Student: The target is the acid stress chaperone HdeA from Alphaproteobacteria: MPMRNSLFVLLSLVMAAGAASAEEASVDLAGIGGRTCAYWLSSRDHRQEGTVWIYGFWSGLNYVAVSSQQDQSKANDATMIAAVEAACKGKPSRILATAAWSAYIDSSGK

The starting minibinder is: DSDDEERKERMIRKLESMISQVERLKERALRKTKDPTERREIKAGFDAVIEFLEYLLDKVENGDVDDDEIEFIEELD

Modelled complex:
């Protein structure tokens, strides 16, 4: 009456997949920049991630402004984040990047 | 219909031109910057701008751009 199970499976699967990931999304912070303003403001972790993203984005916008003979933003770090937050609260459904760019233009004296 | 298509084509050309310009500026800035940490920060900033412009370009091409986005694109430079 003892039960006996044969667990021998003779199938051997050899899968060699030594592919290095080239699509590293973490190198590109545009991921949260493509999320809504509501998403950015929805949690402390999202706010922190989006704030880092905004710093990088505005740095790029400063380069674009200088090369286009436009005024650069004069905002300091705290003013910059407050401006983007204000733009986001005005229309939470817009994407963060659009709000950040609009806030940049407003802060540049235009 | 002809006016809508012409407007769409103008937005596409503007976005493509701006992407190309920003890519050239990125290349120049990175060439002038040797510190590895600063290079990563500059690259991340430019890449975020380029990716955003590419996002808008895709929306225009698919007809998904809303009025706020159209106004934004038309006010670029």
């Amino acid at each position: 009456m003892p039960m006996r199970n044969s667990l021998f499976v003779l199938l051997s699967l050899v899968m060699a997949a030594g592919a290095a990931s080239a699509e590293e999304a973490s190198v590109d912070l545009a991921g949260i920049g493509g999320r809504t303003c509501a998403y950015w403001l929805s949690s402390r972790d999202h706010r922190q991630e989006g704030t880092v993203w905004i710093y990088g984005f505005w740095s790029g916008l400063n380069y674009v402004a200088v090369s286009s003979q436009q005024d650069q933003s004069k905002a300091n770090d705290a003013t910059m984040i407050a401006a983007v937050e204000a733009a986001c609260k005005g229309k939470p459904s817009r994407i963060l990047a659009t709000a950040a760019w609009s806030a940049y233009i407003d802060s540049s004296g235009k | 219909d002809s006016d809508d298509e012409e407007r769409k084509e103008r937005m596409i050309r503007k976005l493509e031109s701006m992407i190309s310009q920003v890519e050239r500026l990125k290349e120049r800035a990175l060439r002038k910057t040797k510190d590895p940490t600063e290079r990563r920060e500059i690259k991340a900033g430019f890449d975020a701008v380029i990716e955003f412009l590419e996002y808008l370009l895709d929306k225009v091409e698919n007809g998904d751009v809303d009025d706020d986005e159209i106004e934004f694109i038309e006010e670029l430079d």

Where do they meet?

Tutor: On a mostly helical, hydrophobic face of the target that includes Phe57, Gly60, Tyr63, Val64 and Trp101, with Lys91, Arg94 and Asp106 at its edges. The binder's second helix supplies most contacts. All structures and binding effects here are computed, with no experimental test.

Student: The first round is Q21K. The binder's Gln21, in the first helix, has no steady partner.

Tutor: It ranks lower. Lysine only grazes the target's Ser68, and the binder shifts, bringing its Ala48 against Phe57. These contacts don't explain the drop.

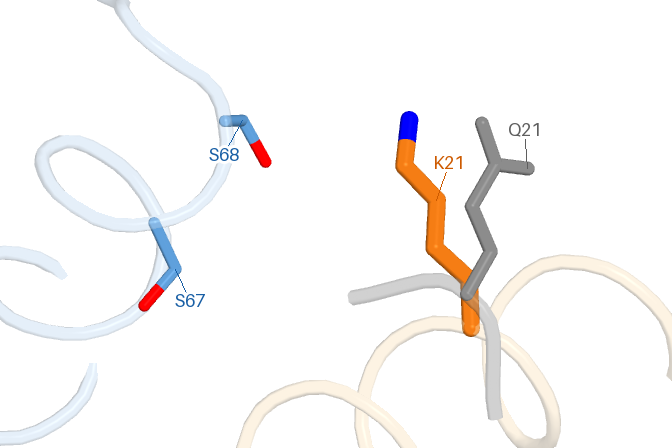
Q21K near the target's Ser67 and Ser68, with the old side chain gray, the new one orange and target residues blue. Throughout, dashed lines are the polar contacts of just the one model drawn; the description keeps to bonds found in a majority of the models.

Student: What about V49P/F52Y, in the second helix? Val49 touches the target's Gly60, Leu61, Val64 and Trp101, and Phe52 its Phe57, Ile95, Ala97, Thr98 and Trp101.

Tutor: Predicted affinity is far lower, and no reliable pose emerges. Proline may disrupt the helix, or tyrosine may bury a hydroxyl among oily neighbors.

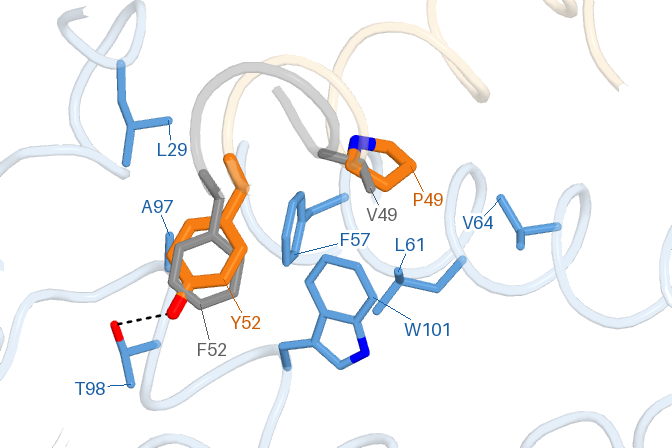
V49P/F52Y with the target's Phe57, Leu61, Val64 and Trp101.

Student: And L25F? Leu25 rests against the target's Ser67.

Tutor: The ranking is about level. Phenylalanine meets the same serine, so the ring seems to add little.

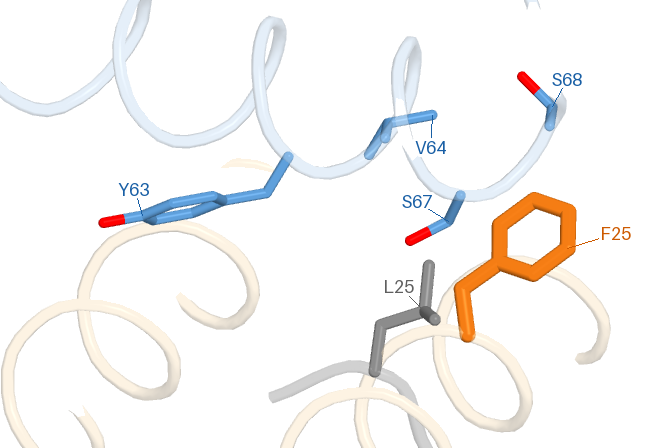
L25F beside the target's Tyr63, Val64 and Ser67.

Student: L53D changes a second-helix leucine that lies against the target's Trp101.

Tutor: That ranks far lower, with no trustworthy placement of the binder. Burying a charge against the tryptophan is probably costly.

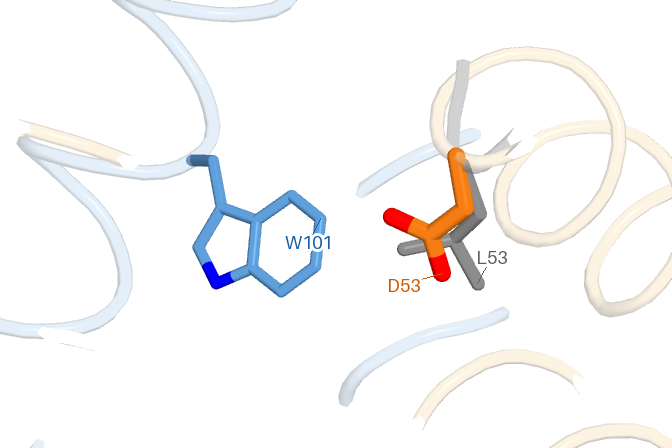
L53D beside the target's Trp101.

Student: How does M18A/A29V do? In the first helix, Met18 brushes the target's Trp101, and Ala29 has no regular contact.

Tutor: Predicted affinity falls sharply, and the pose becomes uncertain. Losing methionine could hollow the binder's core, or valine could crowd its helix.

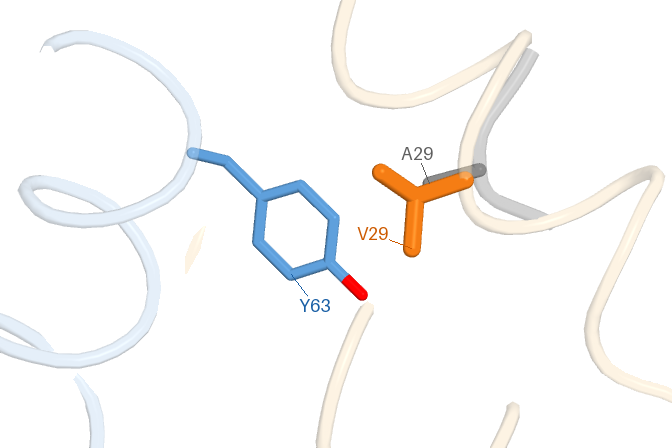
A29V near the target's Tyr63, with the variant overlaid on the earlier design's pose.

Student: Next is F46L/D77N. Phe46, in the second helix, touches the target's Tyr63; the terminal Asp77 has no steady partner.

Tutor: This ranks higher and becomes the best design so far. Leu46 reaches both Gly60 and Tyr63, while Asn77 stays free. The binder also gains packing of Met18 on Trp101 and Leu25 on Val64, and a salt bridge from Asp68 to Arg94. Leucine may fit better over the glycine, though removing the terminal side chain's charge could contribute.

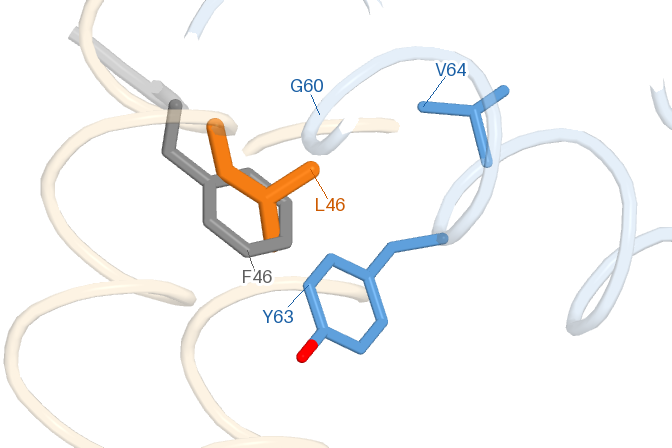
F46L with the target's Gly60, Tyr63 and Val64.

Student: Then I42L/L46I? Both residues contact the target's Tyr63, and Leu46 also covers Gly60.

Tutor: It ranks much lower. Leu42 keeps Tyr63, but Ile46 only skims Gly60. The binder moves, losing its Met18 and Val49 contacts with Trp101 and the bridge to Arg94. Isoleucine branches nearer the backbone and may fit poorly at 46, though neither edit is isolated.

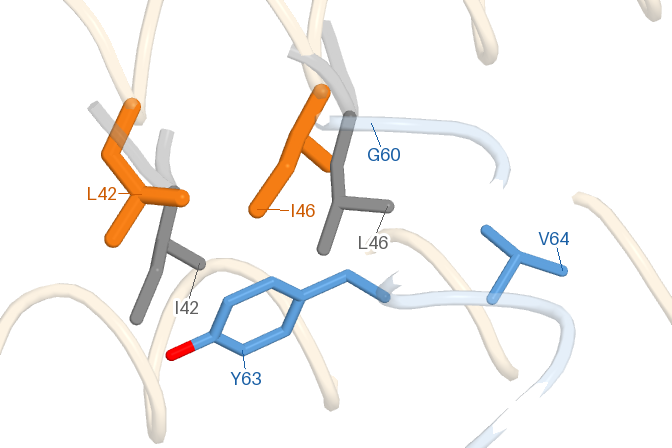
I42L/L46I with the target's Gly60, Tyr63 and Val64.

Student: F72I is in the third helix, where Phe72 sits on the target's Thr98 and Trp101.

Tutor: Predicted affinity is far higher, and the edit is carried forward. Ile72 packs against Trp101 alone, and the binder's Met18 and Val49 lose that partner. The contacts don't account for the gain; perhaps a compact side chain seats the helix better.

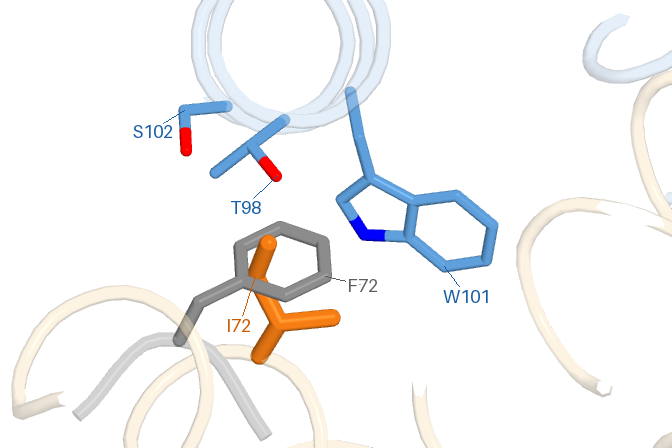
F72I with the target's Thr98, Trp101 and Ser102.

Student: What of E51A? Glu51 lightly touches Leu29 and Ala30 in a target loop.

Tutor: The ranking hardly moves, so Glu51 stays. Alanine brushes the target's Asp28 and Leu29, suggesting this edge position contributes little.

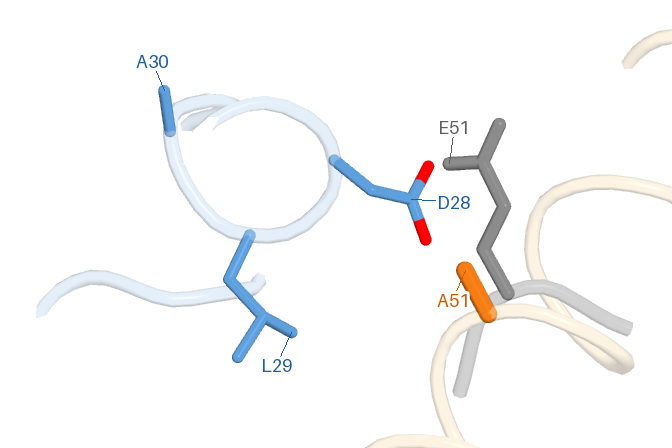
E51A beside the target's Asp28, Leu29 and Ala30.

Student: And G45A/L46S? Gly45 just meets the target's Gly56 and Gly60, while Leu46 covers Gly60 and Tyr63.

Tutor: That one ranks far lower. Ala45 touches the target's Ser59, Ser46 has no stable contact, and the pose changes, taking the binder's Leu25 and Ile42 off Tyr63. Serine is probably too small and polar, and alanine's methyl may push the helices apart.

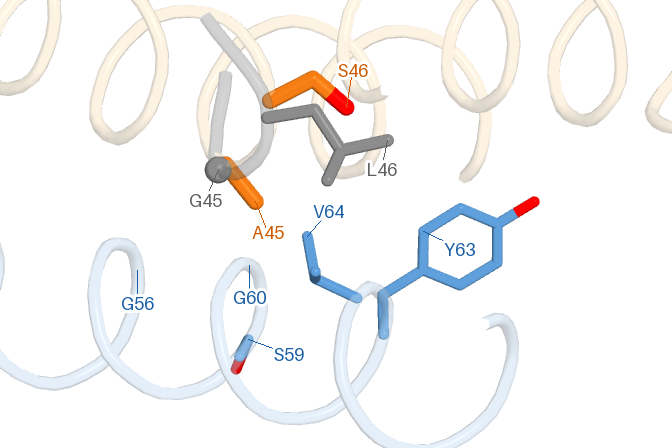
G45A/L46S with the target's Gly56, Ser59, Gly60 and Tyr63.

Student: E71R/E75T changes the third helix. Glu71 has no steady partner, and Glu75 grazes the target's Ile105.

Tutor: With higher predicted affinity, this is now the best design so far. Arg71 forms a salt bridge with the target's Asp106, both new residues pack against Ile105, and the binder's Val49 regains Trp101. Complementary charge and added packing plausibly help, though their shares are unknown.

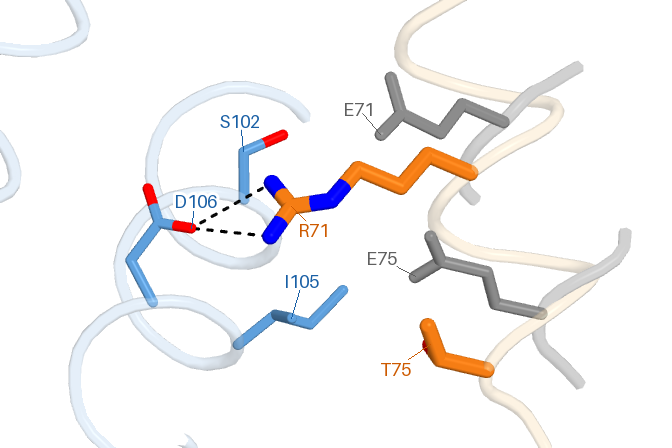
E71R/E75T with the target's Ser102, Ile105 and Asp106.

Student: How about L46F/E69S? Leu46 lies on the target's Gly60 and Tyr63, and Glu69 brushes Thr98.

Tutor: It ranks far lower. Ser69 still brushes Thr98, but Phe46 misses Gly60, and the binder's Leu25 and Ala29 leave Tyr63. The ring may crowd that patch, although serine could also weaken the third helix.

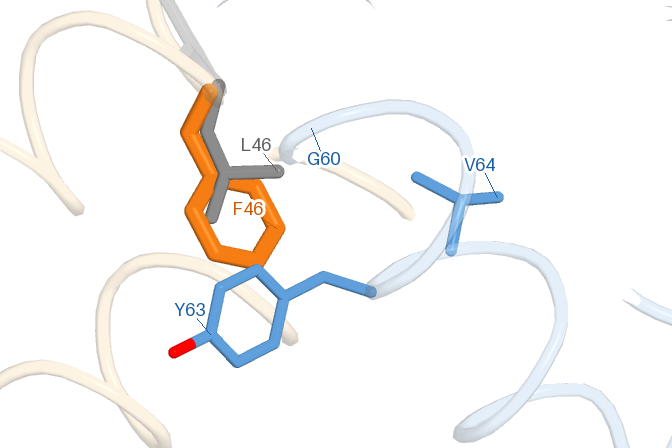
L46F with the target's Gly60, Tyr63 and Val64.

Student: Now E51I/I72W. In the best design so far, Glu51 hydrogen-bonds to the backbone of the target's Ala30, and Ile72 touches Thr98 and Trp101.

Tutor: Predicted affinity drops a long way. Ile51 meets the target's Leu29, and Trp72 meets Trp101 and Ile105. The binder shifts, gaining contacts through Ala48 and Glu69 but losing some through Leu25, Val49 and Phe52. Since alanine was tolerated at 51, tryptophan's bulk is the likelier cause.

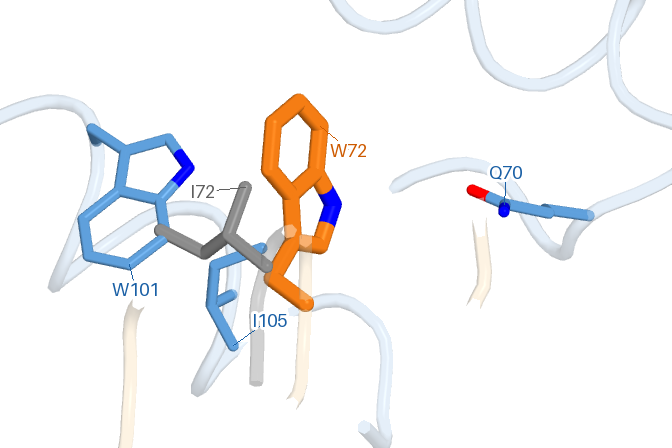
I72W with the target's Gln70, Trp101 and Ile105, with the old binder overlaid on the new pose.

Student: And Y55F/I72F? Tyr55 leans on the target's Ile95, and Ile72 on Thr98 and Trp101.

Tutor: The pair ranks far lower. Phe55 moves to the target's Leu29, and Phe72 lies on Trp101 and Ile105. In the altered pose, the bridge to Lys91 goes, as do contacts from the binder's Ala29 and Phe52. A ring at 72 may again be awkward, but the lost hydroxyl could matter too.

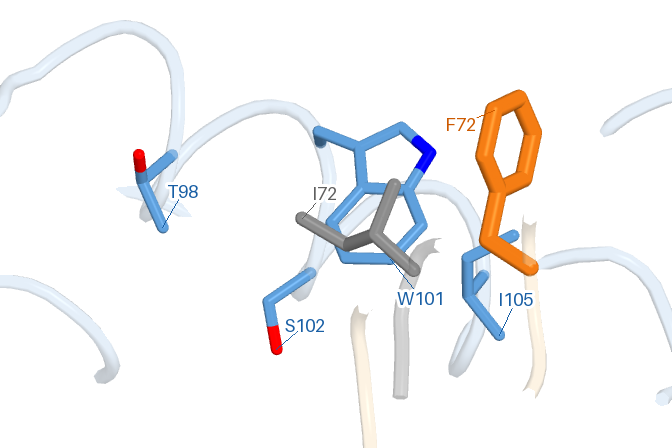
I72F with the target's Thr98, Trp101 and Ile105.

Student: What happens with L46F/D68A? Leu46 contacts the target's Gly60 and Tyr63, and Asp68 pairs with its Lys91 and Arg94.

Tutor: Predicted affinity is lower. Phe46 keeps only Tyr63, which the binder's Leu25 loses. Ala68 touches Arg94 but cannot form salt bridges, though the binder's Asp66 picks one up with that arginine, perhaps compensating in part. Either edit could be responsible.

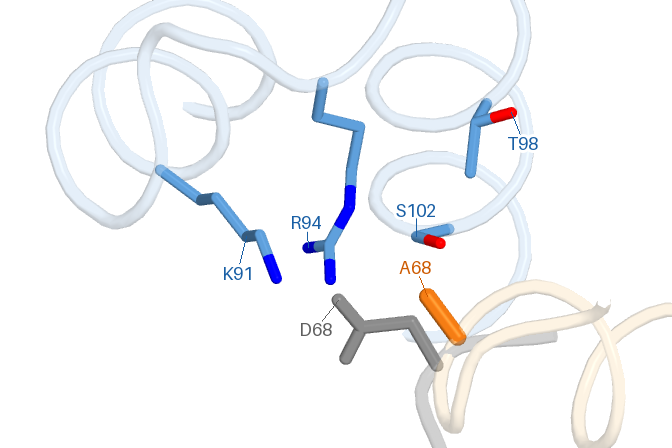
D68A with the target's Lys91, Arg94 and Thr98.

Student: R28E reverses a charge in the first helix, where Arg28 has no regular target contact.

Tutor: It ranks about the same and isn't kept. Glutamate finds no partner either, which probably explains the indifference.

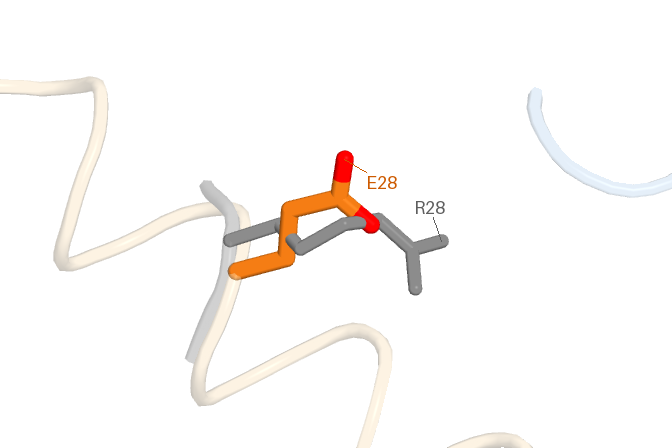
R28E, with no target residue near enough to draw.

Student: And R71E/I72F? Arg71 engages the target's Ile105 and Asp106, and Ile72 its Thr98 and Trp101.

Tutor: This ranks much lower. Glu71 loses both partners, while Phe72 keeps Thr98 and Trp101. The binder's Thr75 leaves Ile105, though its Met18 gains Trp101. The broken salt bridge and the bulkier ring probably both cost something.

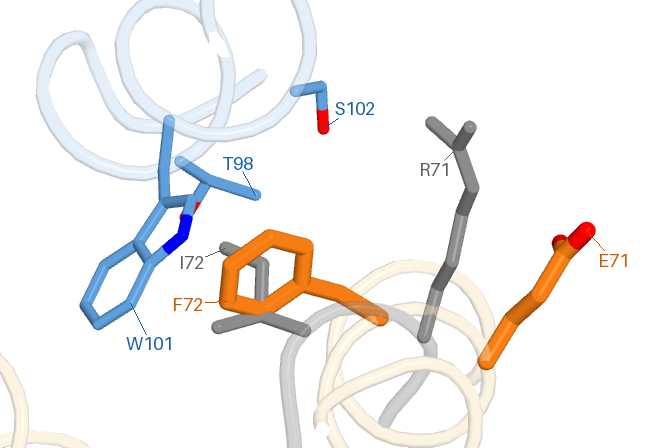
R71E/I72F with the target's Thr98, Trp101 and Ser102, with the old binder overlaid on the new pose.

Student: Which design is best overall?

Tutor: The one carrying F46L/E71R/F72I/E75T/D77N. It ranks far higher than the start, with a confidently predicted interface: DSDDEERKERMIRKLESMISQVERLKERALRKTKDPTERREIKAGLDAVIEFLEYLLDKVENGDVDDDEIRIIETLN

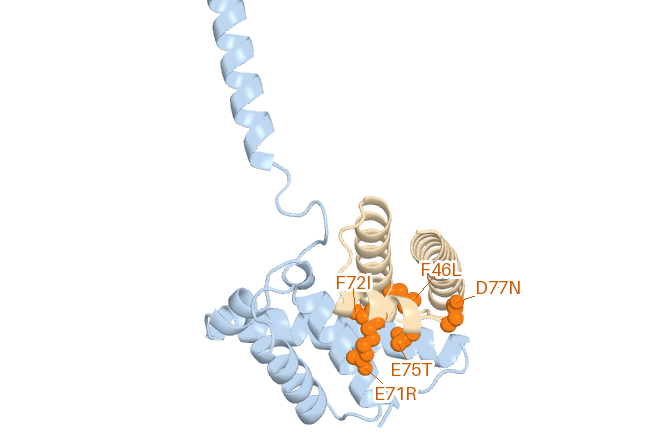
The final complex, with the target pale blue, the binder pale orange and side chains that differ from the start as orange spheres.

Student: So what does this target want from a binder?

Tutor: The predictions favor a hydrophobic center: the binder's Val49, Phe52, Leu53 and Leu76 around the target's Trp101, with Val49 and Phe52 also reaching Phe57. Leucine at 46 suits Gly60 and Tyr63, flanked by the binder's Leu25 and Ile42. The clearest single preference is isoleucine over phenylalanine at 72.

At the edges, they favor an acidic residue at 68 facing the target's Lys91 and Arg94, arginine at 71 facing Asp106, and threonine at 75 against Ile105, though this evidence comes from paired edits. Binder positions 28 and 51 seem more tolerant.

They disfavor a charge at 53 and aromatic rings at 72. Less certainly, because other edits came along, they disfavor proline at 49 and phenylalanine, isoleucine or serine at 46.